The target is a putative pre-16S rRNA nuclease from Bacteroidota. Its binding site spans a group of β-strands, their adjoining loops and neighboring helices, and the binder is a helical protein of 92 residues.

Target sequence: MARILAIDYGTKRVGVAVTDPLGMIAGALATVETPRIFDFLNEYLKVNDCNRLVIGYPLTLRNEPAEVTREIDRFIERFASLYPYIEVIKYDERFTSKLAFDTILASGIGRRKRRDKAVIDRISATIILQNYLESISV

Starting binder sequence: MSERERRVLEAAARAFGLIQRYLLKNRELVREYFGVSAPVSDEDVDEMILTSGVVTQINLFERHGVSEEFLRELKREFARMLEEFREARRRQ

Here is the predicted structure of the unmutated complex.
Amino acid sequence: MARILAIDYGTKRVGVAVTDPLGMIAGALATVETPRIFDFLNEYLKVNDCNRLVIGYPLTLRNEPAEVTREIDRFIERFASLYPYIEVIKYDERFTSKLAFDTILASGIGRRKRRDKAVIDRISATIILQNYLESISV
Amino acid sequence: MSERERRVLEAAARAFGLIQRYLLKNRELVREYFGVSAPVSDEDVDEMILTSGVVTQINLFERHGVSEEFLRELKREFARMLEEFREARRRQ
Repeated sequence: MARILAIDYGTKRVGVAVTDPLGMIAGALATVETPRIFDFLNEYLKVNDCNRLVIGYPLTLRNEPAEVTREIDRFIERFASLYPYIEVIKYDERFTSKLAFDTILASGIGRRKRRDKAVIDRISATIILQNYLESISV
Repeated sequence: MSERERRVLEAAARAFGLIQRYLLKNRELVREYFGVSAPVSDEDVDEMILTSGVVTQINLFERHGVSEEFLRELKREFARMLEEFREARRRQ
């Protein structure tokens, strides 16, 4: 079996999550500056066998900027040309609970408010991946 | 919050703590499991362990329709335990 990657693509940062080699458990892997995402993916995929990439995709977002959707489509096209053996799966992220988690991490009982947007991005990617895994389980 | 939910909350928090303590003592297994190597630091692996554990558990309960009070208390308990684990790591 092979790992499954997930990303929450943003104009400035990309959150990355990945499974174990059996595709069972989602884990927060990294947050990467958007211009560096292919460098990161190339390095990771050199040594790790992955068969799917799950990407958060705003299927019916009323107020989403058109620019973000076009960037996601361009990313998918480029990724698919570089890694034709990896299936790209668009996942509807509108119902992902990432905002529910930022209060826990940002408020971190007694410390600081929402200071690490990179952690939030990884959390979002992890939620996308976990939801995908549950959708394909028996 | 019902008594049944309270008992589940307490069990989830205890189980989370045990699992996280084990994984934090066994970083090499975690590195192999998620396919990460140097230069990823032990601190980054620890954050991966802690963040992944919290996120997956909270998302699981939220998807399965527990009460809002249950979720609020669960998030509070996990935030408290995250701080404890991060503080203990500083002493190492």

At the outset, binder residues 32–35, at the end of helix 2, hydrogen-bond through their backbone to target R3, Y44 and N48. Binder helix 3 runs from target G27–L29 to the helix bearing I123–E134, and helix 4 reaches target R111. All structures and binding effects described here are computed predictions, not measurements.

Each variant is compared with the parent sequence, the best design up to that point. Changes always refer to the binder.

## Variant 1: K75I, E83D, R86L

With K75I, E83D and R86L in helix 4, predicted binding is reduced. Binder I75 gains a contact with target T103, but the shorter D83 loses the salt bridge that E83 makes to target R111. Position 86 has no steady contact in either form. The lost charge pair may contribute, although the changes are not tested separately.

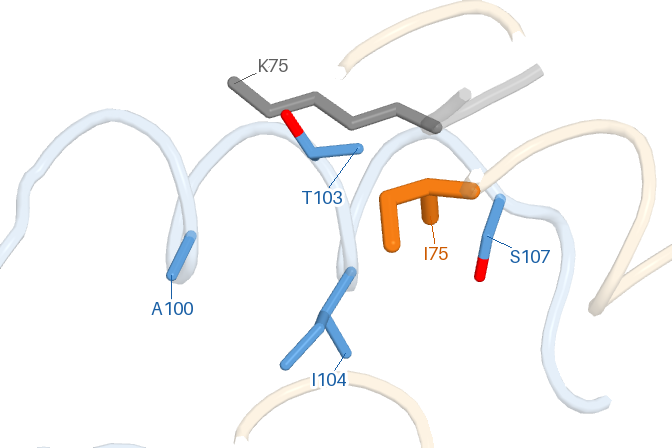
K75I near target T103 and I104, with the old side chain gray, the new one orange and target residues blue. Throughout, dashed lines are the polar contacts of just the one model drawn; only those that persist from model to model count as bonds in the text.

## Variant 2: F34I, V55P, R86K

Combining F34I, V55P and R86K greatly reduces predicted binding, and the complex cannot be modelled reliably. In the parent, binder F34 covers target V18, T19 and G27, while V55 meets target I123, T126 and I127. Isoleucine lacks the broad aromatic face, and proline probably distorts helix 3. Either could be responsible.

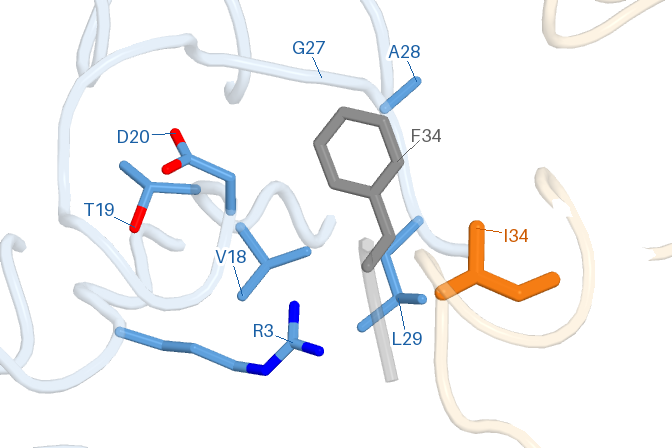
F34I beside target V18, T19 and G27.

## Variant 3: E43D, L50F

The helix 3 changes E43D and L50F improve predicted binding. Position 43 stays clear of the target, whereas binder F50 reaches target I109, which leucine does not. Binder E47 also gains contact with I109. A larger hydrophobic side chain covering this loop residue is the likelier explanation, though it is not isolated. Both changes enter the parent sequence.

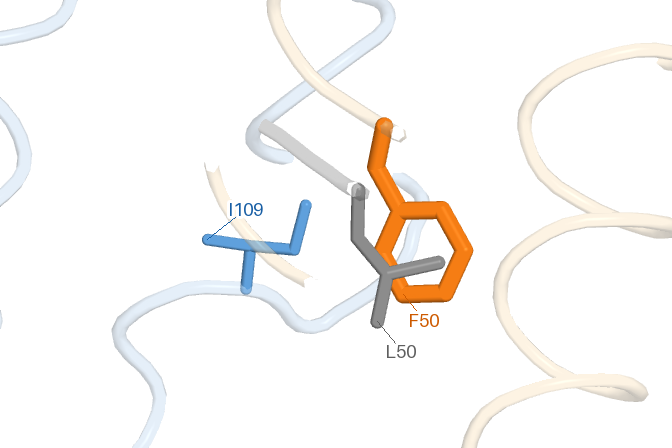
L50F and target I109.

## Variant 4: V54T, K75D

When V54T and K75D are introduced, predicted binding is greatly reduced, with no dependable model of the complex. In the new parent, binder V54 rests against target A100, T103 and I104, and K75 lies along target L99, D102 and T103. Threonine would put a hydroxyl into a largely nonpolar patch, and aspartate could repel D102.

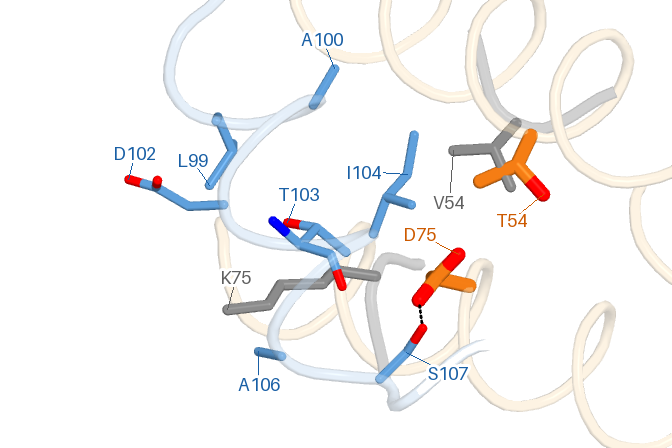
K75D and V54T facing target L99, D102, T103 and I104.

## Variant 5: K75V

K75V alone reduces predicted binding. Binder V75 keeps the contact with target T103 but no longer reaches L99 or D102, and helix 3 loses some packing against the same target helix. Lysine probably suits this position because its long chain spans the surface and carries a positive charge near D102.

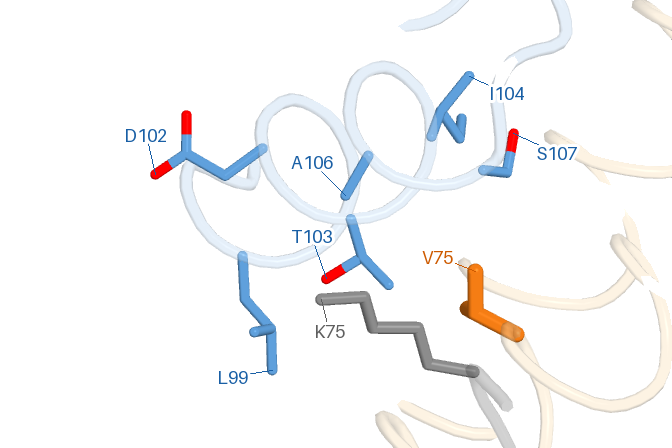
K75V opposite target L99, D102 and T103.

## Variant 6: S52T

After S52T, predicted binding is reduced. In the parent, S52 of helix 3 hydrogen-bonds to the backbone of target A26. Threonine loses this bond and only grazes target residues 25–28. Its extra methyl group may keep the hydroxyl from approaching the strand properly.

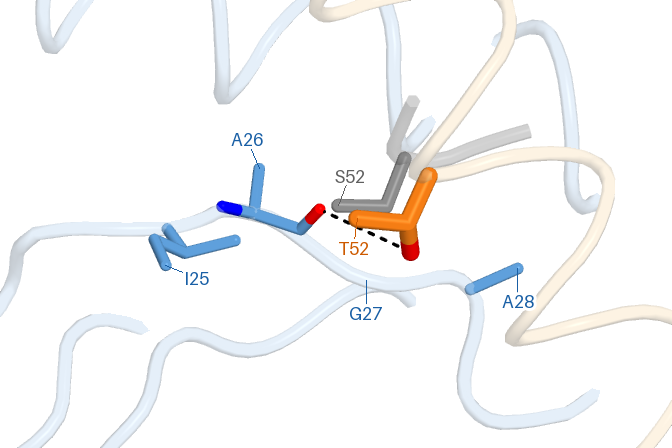
S52T alongside target I25, A26, G27 and A28.

## Variant 7: E62W, R86I

E62W and R86I together reduce predicted binding. Binder W62, in helix 3, still touches target S97 but lacks the glutamate's hydrogen bond to it. Binder I86 retains contact with target I109 but gives up the arginine's hydrogen bonds to the backbone of S107 and G108. These lost bonds appear to outweigh any benefit of removing a positive charge near target R111.

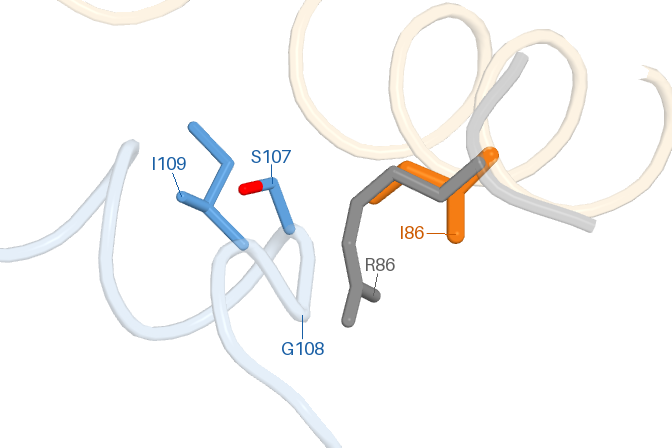
R86I at target S107, G108 and I109.

## Variant 8: M48Y, K75Q, F78T

For M48Y, K75Q and F78T, predicted binding is greatly reduced. Binder Y48 meets target G27 in place of A28, and F34 loses its hold on target V18, T19 and I25, suggesting that the bulky tyrosine disturbs the fit along the strands. Binder Q75 also loses target D102, while T78 settles against target T103. No one change can be singled out.

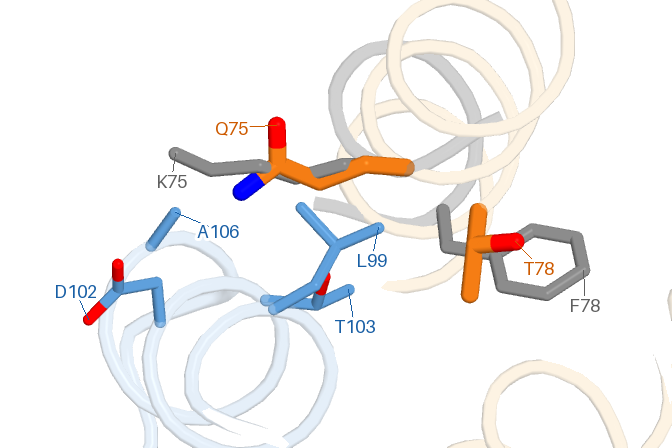
K75Q and F78T with target L99, D102, T103 and A106.

## Variant 9: N59V

The single change N59V improves predicted binding. Asparagine at this helix 3 position hydrogen-bonds to target N131; valine instead nestles against Q130, N131 and E134. Even polar side chains have carbon segments that can be buried, and this packing apparently outweighs both the lost hydrogen bond and a lost salt bridge between binder R63 and target E134. V59 is carried forward.

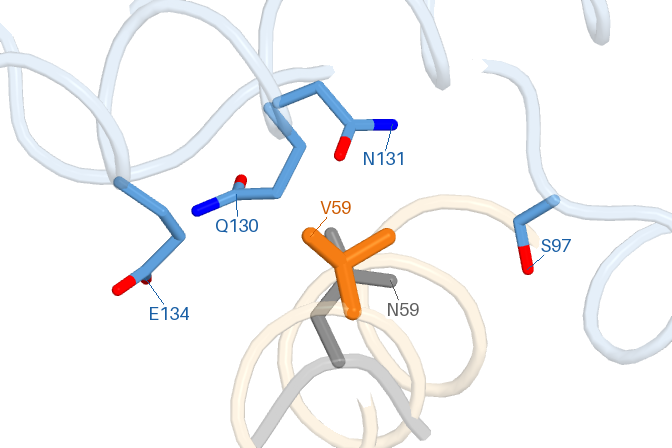
N59V beside target Q130, N131 and E134.

## Variant 10: A38P, T56S, E83K

With A38P, T56S and E83K, predicted binding is improved. Binder S56 sits against target I25, which threonine only brushes. Binder P38 makes no steady contact but might stiffen its loop, and position 83 remains at the fringe of target S107. These small differences do not clearly explain the gain. All three changes join the parent sequence.

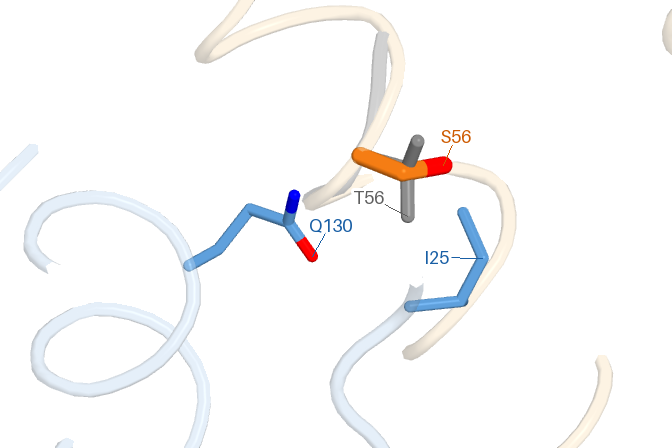
T56S with target I25 and Q130.

## Variant 11: G35S, K75A, F78W

A variant carrying G35S, K75A and F78W has greatly reduced predicted binding. Binder S35 still hydrogen-bonds to target N48 and adds contact with Y44, but the backbone bond from binder E32 to target R3 disappears. Binder W78 finds no steady partner, and A75 loses target L99 and D102. Shortening residue 75 probably contributes, as in variant 5.

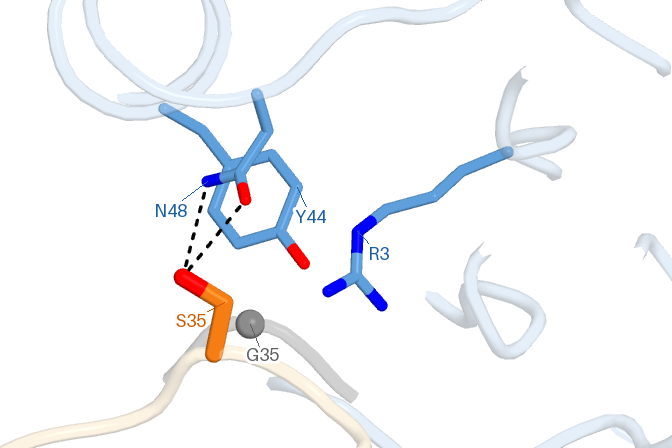
G35S near target R3, Y44 and N48.

## Variant 12: G35K, E62T

Pairing G35K with E62T greatly reduces predicted binding. Binder K35 touches target Y44 and N48 but loses the glycine's backbone hydrogen bond to N48, and T62 no longer bonds to target S97. Glycine can adopt backbone angles unfavorable to other residues, which may matter just after helix 2, although neither change at position 35 is tested alone.

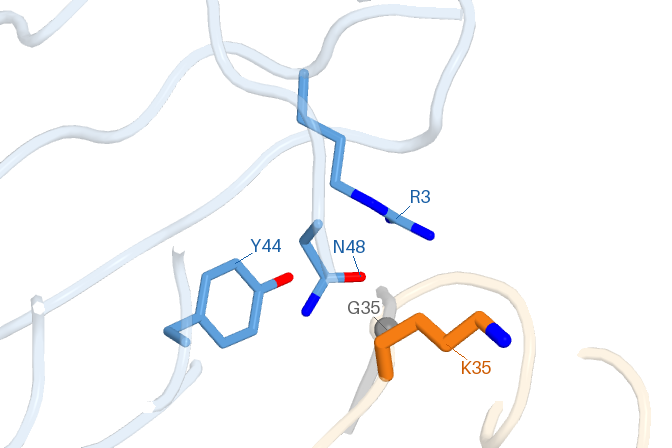
G35K with target R3, Y44 and N48.

## Variant 13: R63E

On its own, R63E greatly reduces predicted binding. Binder R63 hydrogen-bonds to target N131 and lies against E134 and S135, whereas glutamate makes only glancing contact. Helix 3 also loses packing as far away as binder F50. The likely causes are the loss of arginine's reach and hydrogen bond, and the arrival of a negative charge beside target E134.

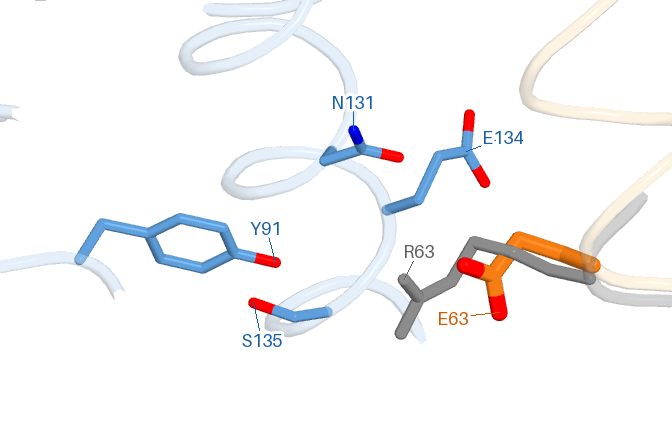
R63E facing target N131, E134 and S135.

## Variant 14: F34Y, E62N, F78W

Under F34Y, E62N and F78W, predicted binding is reduced. Binder Y34 preserves the phenylalanine's contacts, and W78 reaches target A106, but N62 loses the hydrogen bond to target S97. Binder F50 also loses target I109. A new salt bridge between binder K75 and target D102 evidently does not compensate.

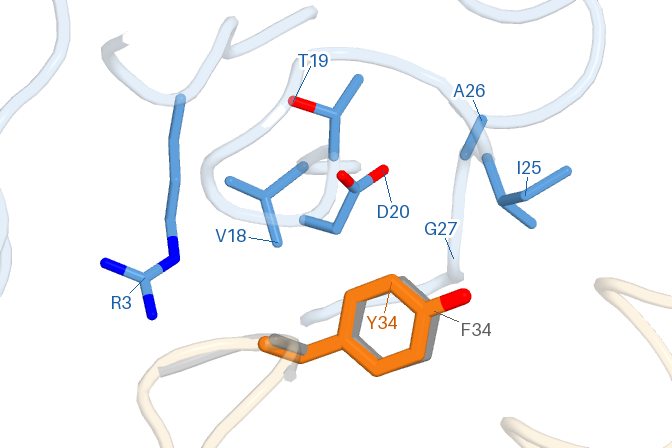
F34Y over target V18, T19, A26 and G27.

## Variant 15: S52A, E62D, R63P

The combination S52A, E62D and R63P greatly reduces predicted binding and leaves the binder's placement uncertain. Each change affects a helix 3 residue that hydrogen-bonds to the target, at A26, S97 and N131 respectively. Alanine has no hydroxyl, aspartate has less reach than glutamate, and proline cannot replace arginine as a donor.

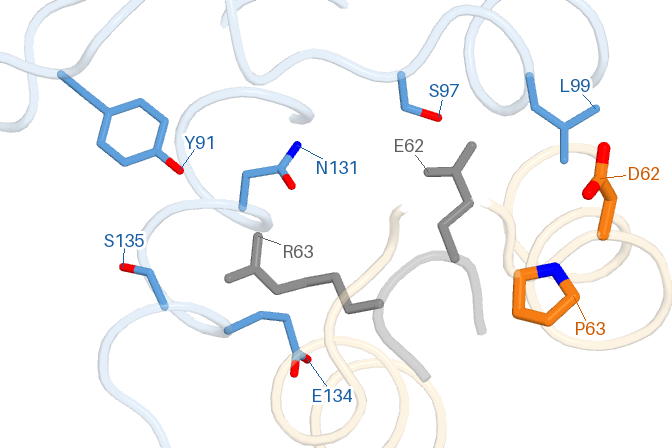
R63P and E62D, laid onto the parent's pose, near target S97, N131 and E134.

## Variant 16: L60H, F78T

L60H and F78T leave predicted binding essentially unchanged. Binder position 60 only skims target E134 with either side chain, and T78 gains contact with target T103. Gains and losses elsewhere, including loss of the bond from binder R63 to target N131, may balance. The result suggests that F78T is not the main liability in variant 8. Neither change is retained.

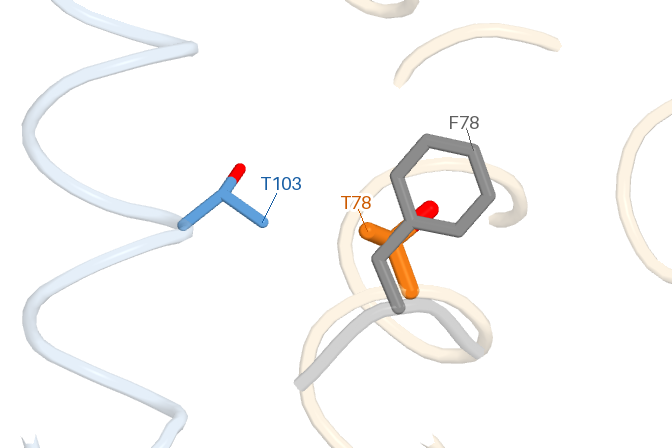
F78T and target T103.

## Variant 17: V55L

With V55L, predicted binding is reduced. Binder L55 keeps target T126 and I127, loses Q130 and extends to A100 and I104. Meanwhile, binder Y33, M48 and R63 each lose an interaction with the target. The longer side chain may shift helix 3, so that added local contact comes at the expense of the wider fit.

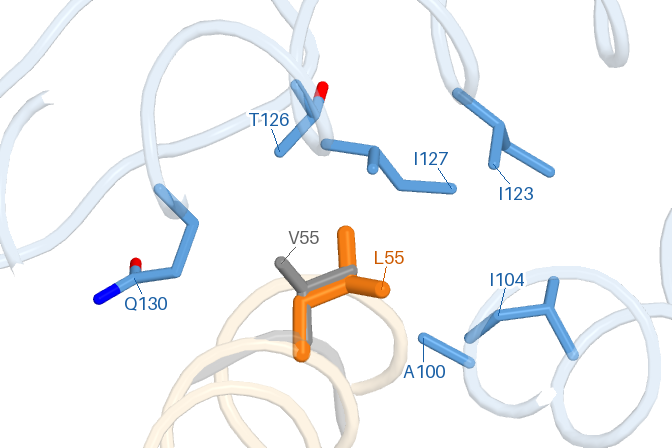
V55L among target A100, I104, T126, I127 and Q130.

## Variant 18: Y33R, E47M, S56T

Introducing Y33R, E47M and S56T greatly reduces predicted binding. Binder R33 keeps the backbone bond to target R3, but both it and T56 lose contact with target I25; T56 hydrogen-bonds to target Q130 instead. Binder M47 touches target V119 and gives up the salt bridge to R122, which binder D44 takes over. Uncovering hydrophobic I25 is one plausible cost.

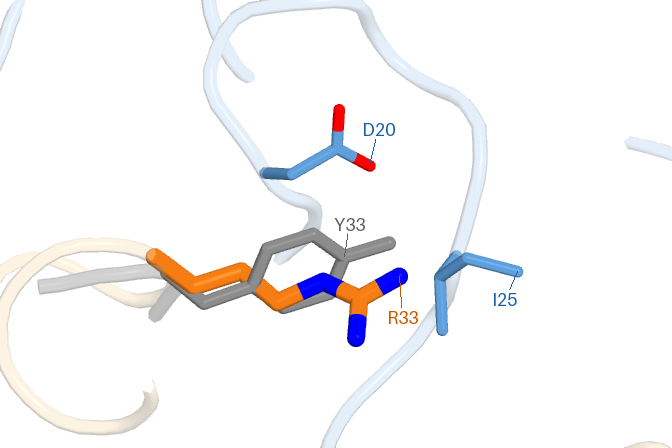
Y33R beside target D20 and I25.

## Variant 19: R63P

R63P by itself greatly reduces predicted binding, and no trustworthy bound structure emerges. Proline removes the side chain that engages target N131, E134 and S135, and it may also distort helix 3. This change would be enough to account for variant 15, so that variant says little about S52A or E62D.

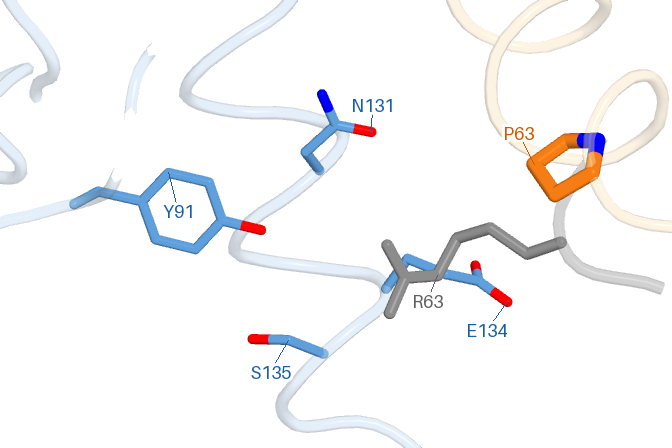
R63P with target N131, E134 and S135.

## What the target favors

The best design is variant 10, which carries A38P, E43D, L50F, T56S, N59V and E83K. Its interface is confidently modelled, and its predicted binding is greatly improved over the start.

Final binder sequence: MSERERRVLEAAARAFGLIQRYLLKNRELVREYFGVSPPVSDDDVDEMIFTSGVVSQIVLFERHGVSEEFLRELKREFARMLKEFREARRRQ

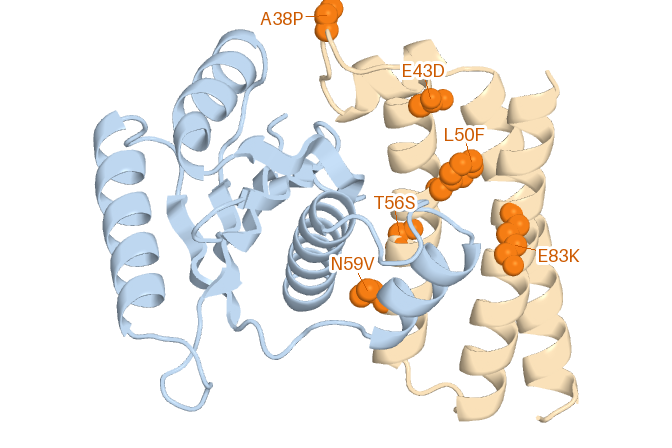
The final complex, with the target pale blue, the binder pale orange and side chains that differ from the start as orange spheres.

The predictions favor a closely fitted helix 3. Compact valines at binder positions 55 and 59 cover the target helix from T126 to E134, and serine at 52 bonds to the target's A26 backbone. Arginine at 63 suits target N131 and E134. These preferences have the clearest support, from single changes, as does lysine at binder position 75 beside target L99, D102 and T103.

Combined changes suggest the rest. Along the target's strands, the models favor aromatic binder residues at 33 and 34, followed by glycine at 35, with methionine at 48 and serine at 56. Binder F50 covers target I109, V54 meets target T103 and I104, and E62 and R86 supply hydrogen bonds to target S97 and the S107–G108 backbone. Positions 60 and 78 appear more tolerant.

The predictions argue against proline at binder position 55 or 63, acidic residues facing target D102 or E134, a shorter side chain at 75, and extra bulk at 52 or 55. Hydrophobic packing is favored where it fits the existing surface, provided the polar contacts at binder positions 52, 62, 63 and 86 stay within reach.